# Designing a minibinder against UPF0147 protein EF806_02545

The target is UPF0147 protein EF806_02545 from Euryarchaeota.

Target sequence: MMSTKEETIRECVDIIEKIIADASVPKNIRRVVGEVRSNILDESKDIPMRATMAISLLEEISSDSNMPLPTRTKIWEVISLLETISVD

Starting binder: MSRAERIAILRAKIASVREEIREVSELKAEAEAELAEVERELAEGEGGREELERKIRIIKQDIEDYRIWRRNALKLLEIRQEKLAEAEQ

Computed backbone of the complex, before any changes:
Amino acid sequence: MMSTKEETIRECVDIIEKIIADASVPKNIRRVVGEVRSNILDESKDIPMRATMAISLLEEISSDSNMPLPTRTKIWEVISLLETISVD
Amino acid sequence: MSRAERIAILRAKIASVREEIREVSELKAEAEAELAEVERELAEGEGGREELERKIRIIKQDIEDYRIWRRNALKLLEIRQEKLAEAEQ
Repeated sequence: MMSTKEETIRECVDIIEKIIADASVPKNIRRVVGEVRSNILDESKDIPMRATMAISLLEEISSDSNMPLPTRTKIWEVISLLETISVD
Repeated sequence: MSRAERIAILRAKIASVREEIREVSELKAEAEAELAEVERELAEGEGGREELERKIRIIKQDIEDYRIWRRNALKLLEIRQEKLAEAEQ
């Protein structure tokens, strides 16, 4: 049985992979989201630290005016999920 | 990090997400007003029916996206407010 934190990570990765695969998303946004994916899956860090770092990256690109609206809704979904498992 | 520093960071994050909620609420209201106008044009037989129907579908998709964005921002606000309450006592 996976922990709640591990379930949250899986859900975030599922959403993120949809963004990365979406050719309508500008390359700079897809690149940063790829970095977020790598950070979330980095087993050298504990899950709350991964979540905190991922939120920081996602909030940075959330101001990008070229982000398509459906992508923006996914970004905020991921941020809200990660917030439940982050440590401040 | 000190308790005071953590509280300051949480307050800034709460302020930031409150601004986000205000912004998306305005965008949603603007889209709702646009939808009402295009629906009126369709009902009055103005312009091309298929073009207006396409516009309506697009605007409805935008409104749904704004709704989801706003919902997720509200969840984030709630979580950050709970964290702040815990940090303060």

All structures and binding outcomes here come from computer predictions, and none has been measured.

## Around target Trp76 and the acidic C-terminal end

The first variant carries L10R in binder helix 1 with D65N and N72Q in helix 2, and predicted stability is essentially unchanged. Arg10 only grazes target Asp88, which Leu10 rested against, while Asn65 keeps the old contacts. Gln72 adds a backbone hydrogen bond with target Ser80, but binder Lys83 loses its salt bridge to target Asp88, so gains and losses may cancel. The starting design remains the running best.

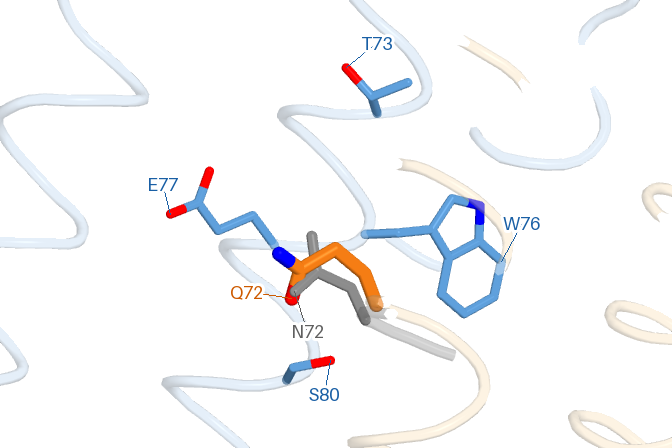
N72Q near target Thr73, Trp76, Glu77 and Ser80, with the old side chain gray, the new one orange and target residues blue. Each close-up shows one of several predicted models, with close polar atoms joined by dashes; the discussion ignores those that don't recur across predictions.

Pairing E20D in helix 1 with K83G in helix 2 is predicted to destabilize the complex severely. Glu20 hydrogen-bonded to target Trp76, and Lys83 engaged target Glu83, Ser86 and Asp88. Aspartate has less reach and glycine can weaken a helix, but no reliable binding arrangement emerges to test either explanation.

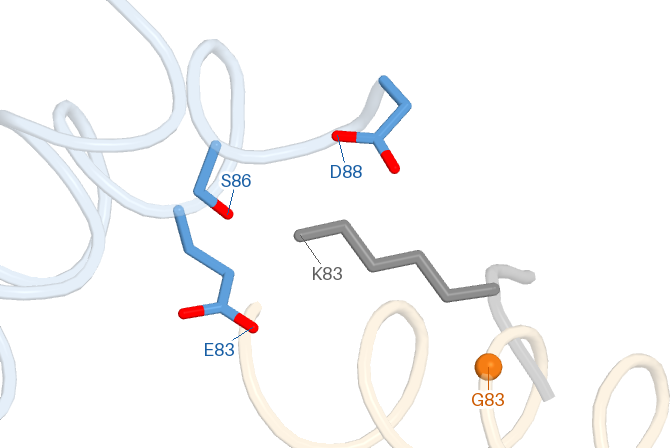
K83G beside target Glu83, Ser86 and Asp88.

N72R with R80Y, both in helix 2, is also predicted to be strongly destabilizing. Asn72 lay against target Trp76 and Glu77, while Arg80 formed salt bridges with target Glu59 and Glu83. The variant cannot be placed with confidence, though losing that charge pairing or crowding position 72 could be responsible.

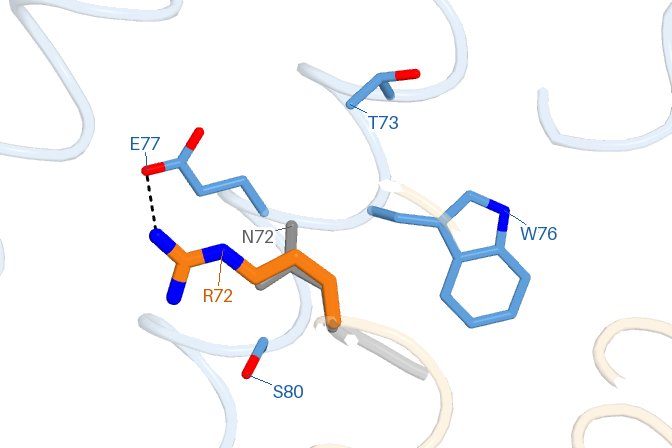
N72R among target Thr73, Trp76, Glu77 and Ser80.

For L10M, E20L and K83E together, the prediction is a much less stable complex, again without a dependable structure. Leucine cannot make the hydrogen bond that Glu20 made to target Trp76. Glu83 in the binder may also be repelled by target Glu83 and Asp88, which attracted the lysine.

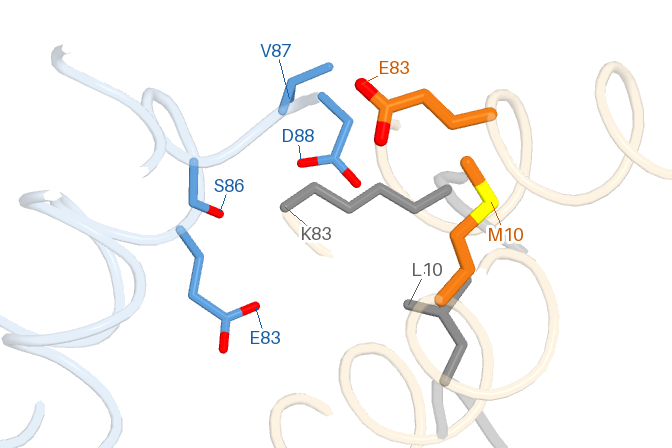
K83E and L10M near target Glu83, Ser86, Val87 and Asp88.

Y66D plus R80M is predicted to destabilize the complex greatly, and its binding geometry is uncertain. The mutations remove an aromatic ring from target Leu69 and a positive charge from target Glu59 and Glu83. Either loss could matter.

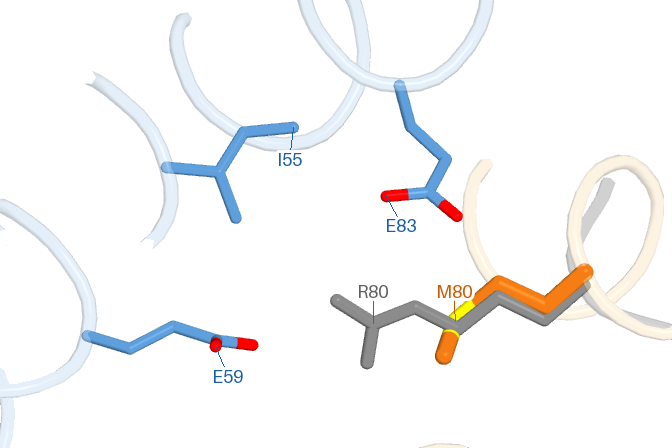
R80M near target Ile55, Glu59 and Glu83, with the variant overlaid on the earlier design's pose.

## The target face from Leu69 to Ser80

D65H, W69Q and N72A, all in helix 2, are together predicted to stabilize the complex. His65 keeps contact with target Leu69 and Pro70 and gains a backbone hydrogen bond with target Thr73. Gln69 gives up the tryptophan's contact with target Leu69 but still meets target Arg72, Thr73 and Trp76.

Ala72 gains a backbone hydrogen bond with target Ser80, and binder Ile68 now touches target Glu77. Smaller side chains at 69 and 72 may let the helices settle together more comfortably. This variant becomes the running best.

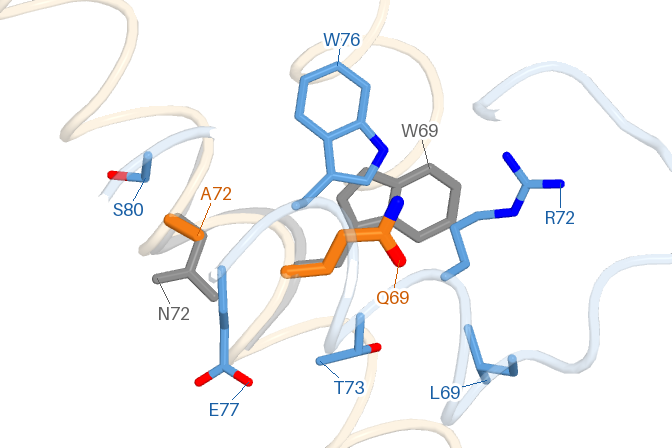
W69Q and N72A facing target Leu69, Arg72, Thr73, Trp76, Glu77 and Ser80.

Adding K13R in helix 1 with D62F and Q69N in helix 2 is predicted to destabilize the complex sharply. Lys13 paired with target Asp88, whereas Arg13 reaches target Thr52 and Ile55. Phe62 stays against target Leu69, but the shorter Asn69 loses target Trp76 and only brushes its other partners. Helix 1 gains contacts as helix 2 loses them, suggesting that the binder shifts.

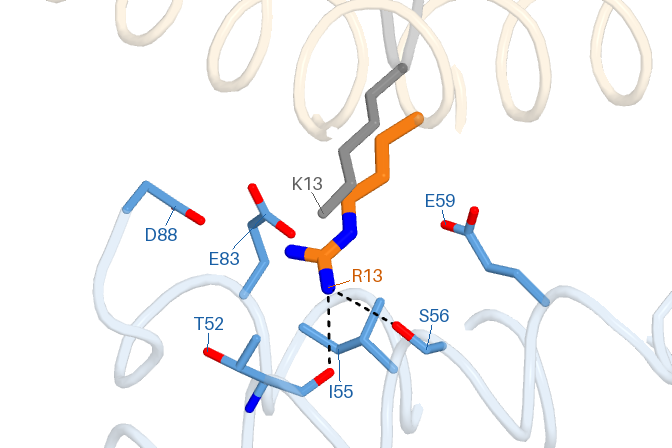
K13R with target Thr52, Ile55, Ser56, Glu59, Glu83 and Asp88.

On its own, E20R is predicted to stabilize the complex, and it joins the running best. Arg20 still lies against target Trp76, but it loses the glutamate's hydrogen bond and sits near the like-charged target Arg72. Arginine can stack favorably on an indole ring, which may outweigh those costs. Binder His65 and Gln69 also form new hydrogen bonds to target Thr73, in place of the backbone one at His65.

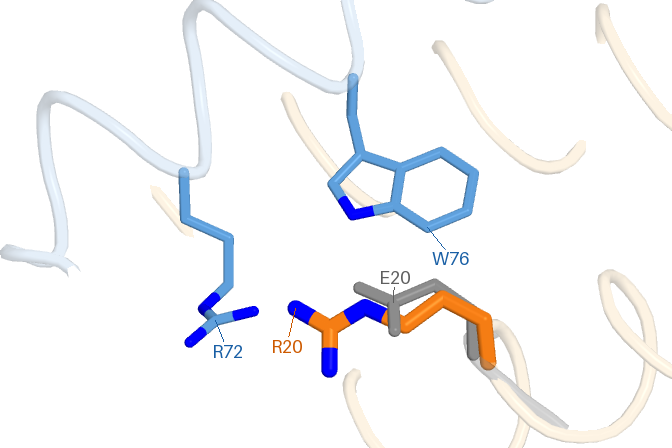
E20R beside target Arg72 and Trp76.

The variant with R20K, I68K and I79Q is predicted to destabilize the complex. Lys20 still touches target Trp76 but lacks arginine's flat guanidinium group. In helix 2, Lys68 loses the isoleucine's contact with target Glu77, despite the complementary charge, while Gln79 keeps target Glu83 and Thr84. No single cause can be separated out.

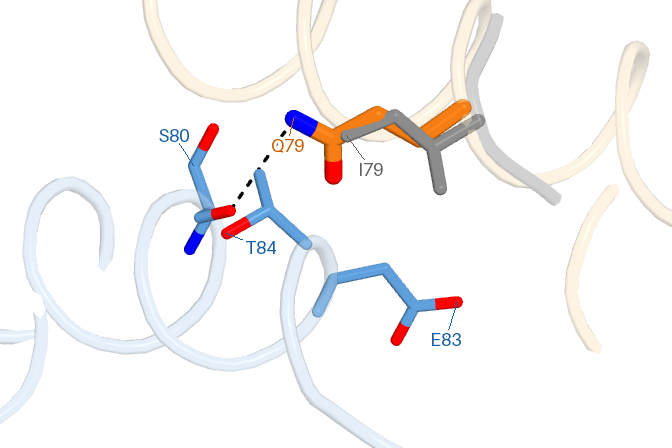
I79Q near target Ser80, Glu83 and Thr84.

A large predicted destabilization follows from Q69E with I79E. Glu69 stays against target Arg72 and Thr73 and picks up Trp76, but the glutamine's hydrogen bond to Thr73 is gone. Glu79 keeps the isoleucine's neighbors, including the acidic target Glu83. Both new charges may be poorly compensated.

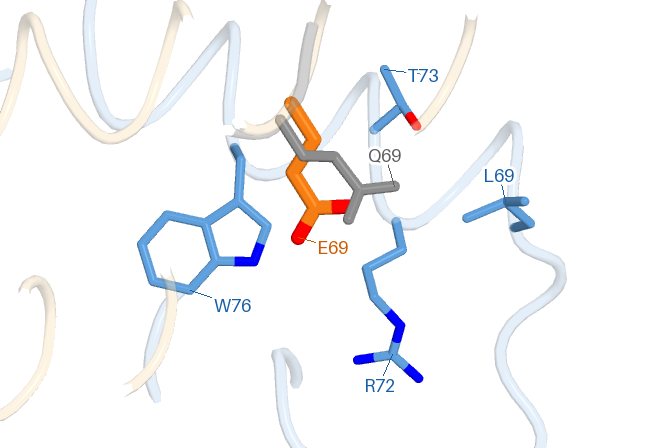
Q69E facing target Leu69, Arg72, Thr73 and Trp76.

L27E in helix 1 and A73L in helix 2 are predicted to stabilize the complex, and both enter the running best. Position 27 has no lasting target contact before or after. Leu73 reaches target Trp76, which the alanine did not, and binder Gln69 regains contact with that ring. Extra hydrophobic cover for the tryptophan is the likelier explanation, though neither mutation is tried alone.

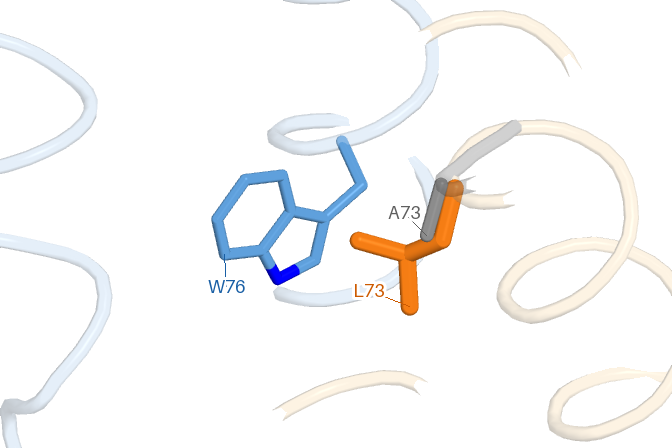
A73L next to target Trp76.

Q69E combined with L76F is predicted to be heavily destabilizing. Glu69 forms a salt bridge with target Arg72 but leaves Thr73. Binder Leu76 fitted among target Trp76, Ile79, Ser80 and Glu83, and the bulkier phenylalanine loses Ser80. Binder Arg20 also leaves target Trp76. The new salt bridges here and from helix 1 apparently cannot make up for the altered fit.

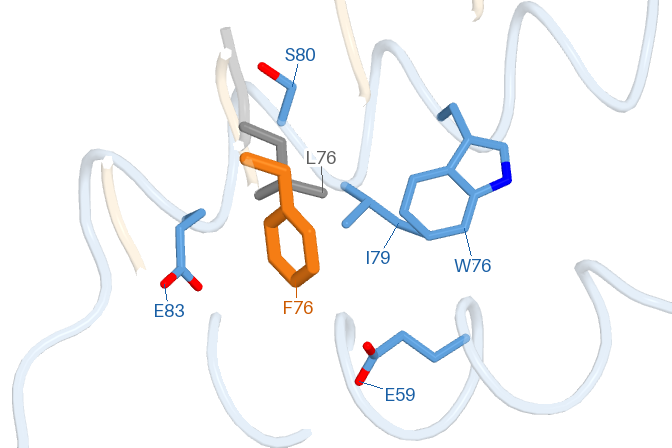
L76F with target Glu59, Trp76, Ile79, Ser80 and Glu83.

A72S alone leaves predicted stability about the same, so the running best keeps alanine. Serine retains target Trp76 and loses Glu77, suggesting that this small residue's contact with Glu77 is dispensable.

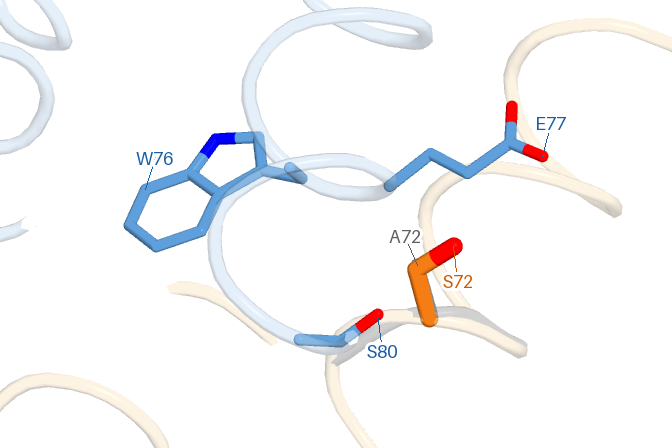
A72S near target Trp76, Glu77 and Ser80.

Restoring the original residue with Q69W is predicted to destabilize the complex. Tryptophan covers the same target residues and adds Leu69, but loses the hydrogen bond to target Thr73. This single mutation shows that glutamine is favored in this background, perhaps because its polar contact and smaller size matter more than extra surface.

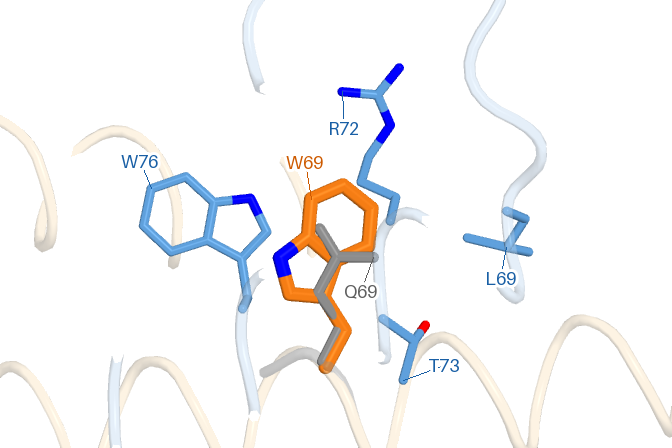
Q69W against target Leu69, Arg72, Thr73 and Trp76.

## Target Glu59, Glu83 and the tail

K83M has little predicted effect on stability and is not kept. Methionine still touches target Glu83, but the lysine's salt bridge, hydrogen bonds and contact with target Asp88 all disappear. Those interactions may be too exposed to contribute much. Their loss alone therefore seems unlikely to explain the earlier variants containing K83G or K83E.

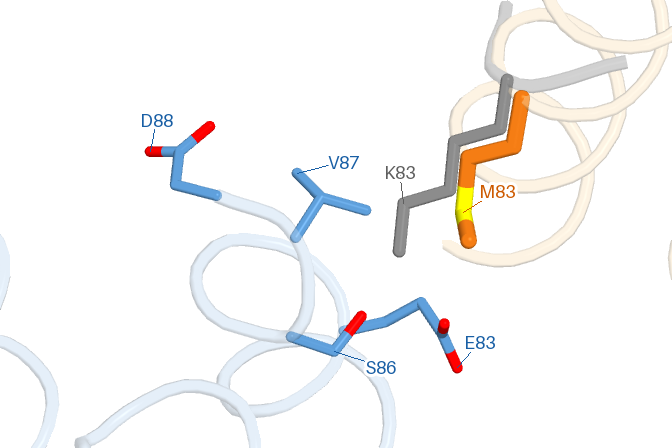
K83M beside target Glu83, Ser86, Val87 and Asp88.

Together, D62M, A72S and R80H are predicted to destabilize the complex substantially. Met62 keeps target Leu69, and Ser72 behaves as it did when tolerated alone. His80 touches target Glu83 but loses the arginine's salt bridges to it and to target Glu59. That loss is the leading suspect, although D62M cannot be excluded.

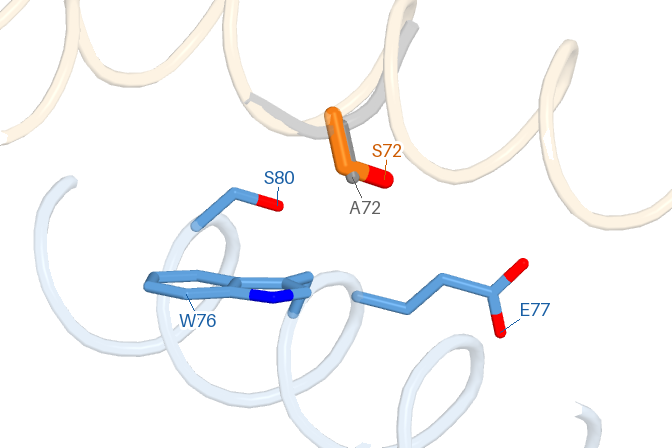
A72S alongside target Trp76, Glu77 and Ser80.

With R6G, near the start of helix 1, the complex is predicted to be about as stable as the running best, which stands. The salt bridge and contact with target Asp88 vanish. The target's last residue is probably too mobile to be a useful anchor.

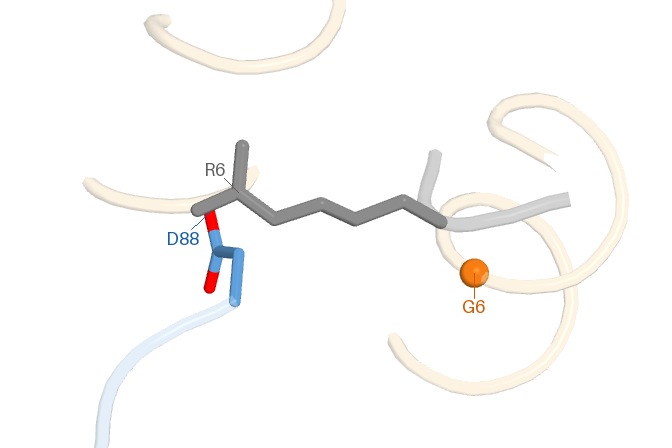
R6G near target Asp88.

L10I, R20Q and I79D together make no appreciable difference to predicted stability and are not adopted. Ile10 meets target Asp88 more fully than leucine did. Gln20 keeps target Trp76 without placing a positive charge by target Arg72. Asp79 only skims target Ser80, Glu83 and Thr84, where isoleucine rested on Glu83. Unless these effects offset each other, neither a charge at 20 nor a hydrophobic residue at 79 is essential.

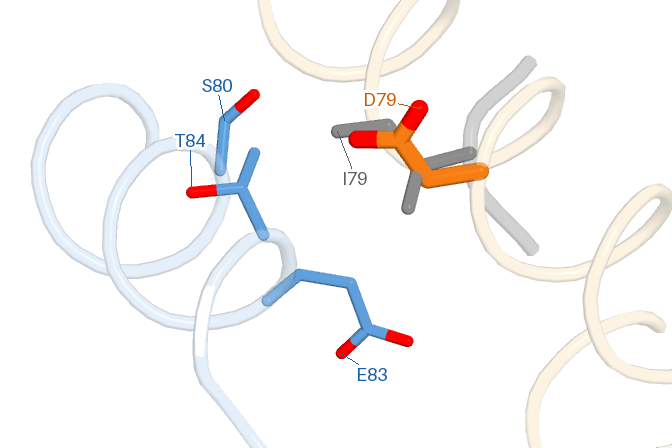
I79D near target Ser80, Glu83 and Thr84.

## The complete interface

The best design overall carries E20R, L27E, D65H, W69Q, N72A and A73L. It is predicted to form a far more stable complex than the starting binder, with a confidently modelled interface.

Final binder: MSRAERIAILRAKIASVRERIREVSEEKAEAEAELAEVERELAEGEGGREELERKIRIIKQDIEHYRIQRRALLKLLEIRQEKLAEAEQ

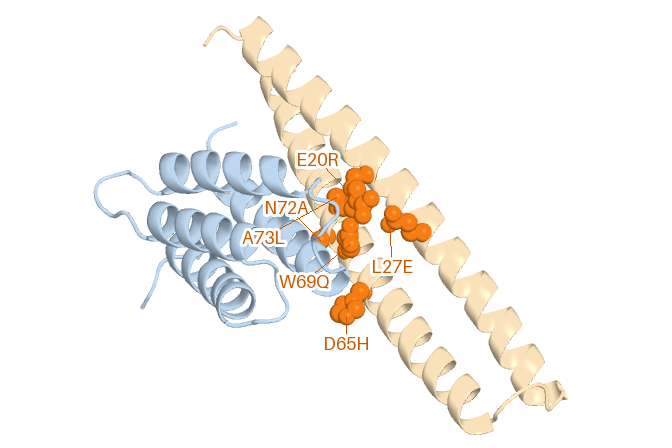
The whole final complex, with the target pale blue, the binder pale orange and the side chains that differ from the start as orange spheres.

The predictions favor a binder that lays helix 2 along the target helix and surrounds target Trp76. Binder Leu73 and Leu76 supply hydrophobic contact, with a small alanine or serine at 72. From helix 1, arginine at 20 is favored over glutamate, and glutamine may also serve. Near target Thr73, the preferred residues are Gln69 and His65, both able to hydrogen-bond, while binder Tyr66 and Ile68 add packing alongside.

Binder Arg80 appears worth keeping for its pairing with target Glu59 and Glu83. Every variant replacing it is predicted to bind much more weakly, although each carries other mutations too. The salt bridges from binder Arg6 and Lys83 each appear dispensable.

The predictions argue against tryptophan at binder position 69. Less certainly, since they appear only in combinations, they also disfavor asparagine or glutamate at 69, arginine at 72, phenylalanine at 76, large hydrophobic residues at 62, and glycine or glutamate at 83.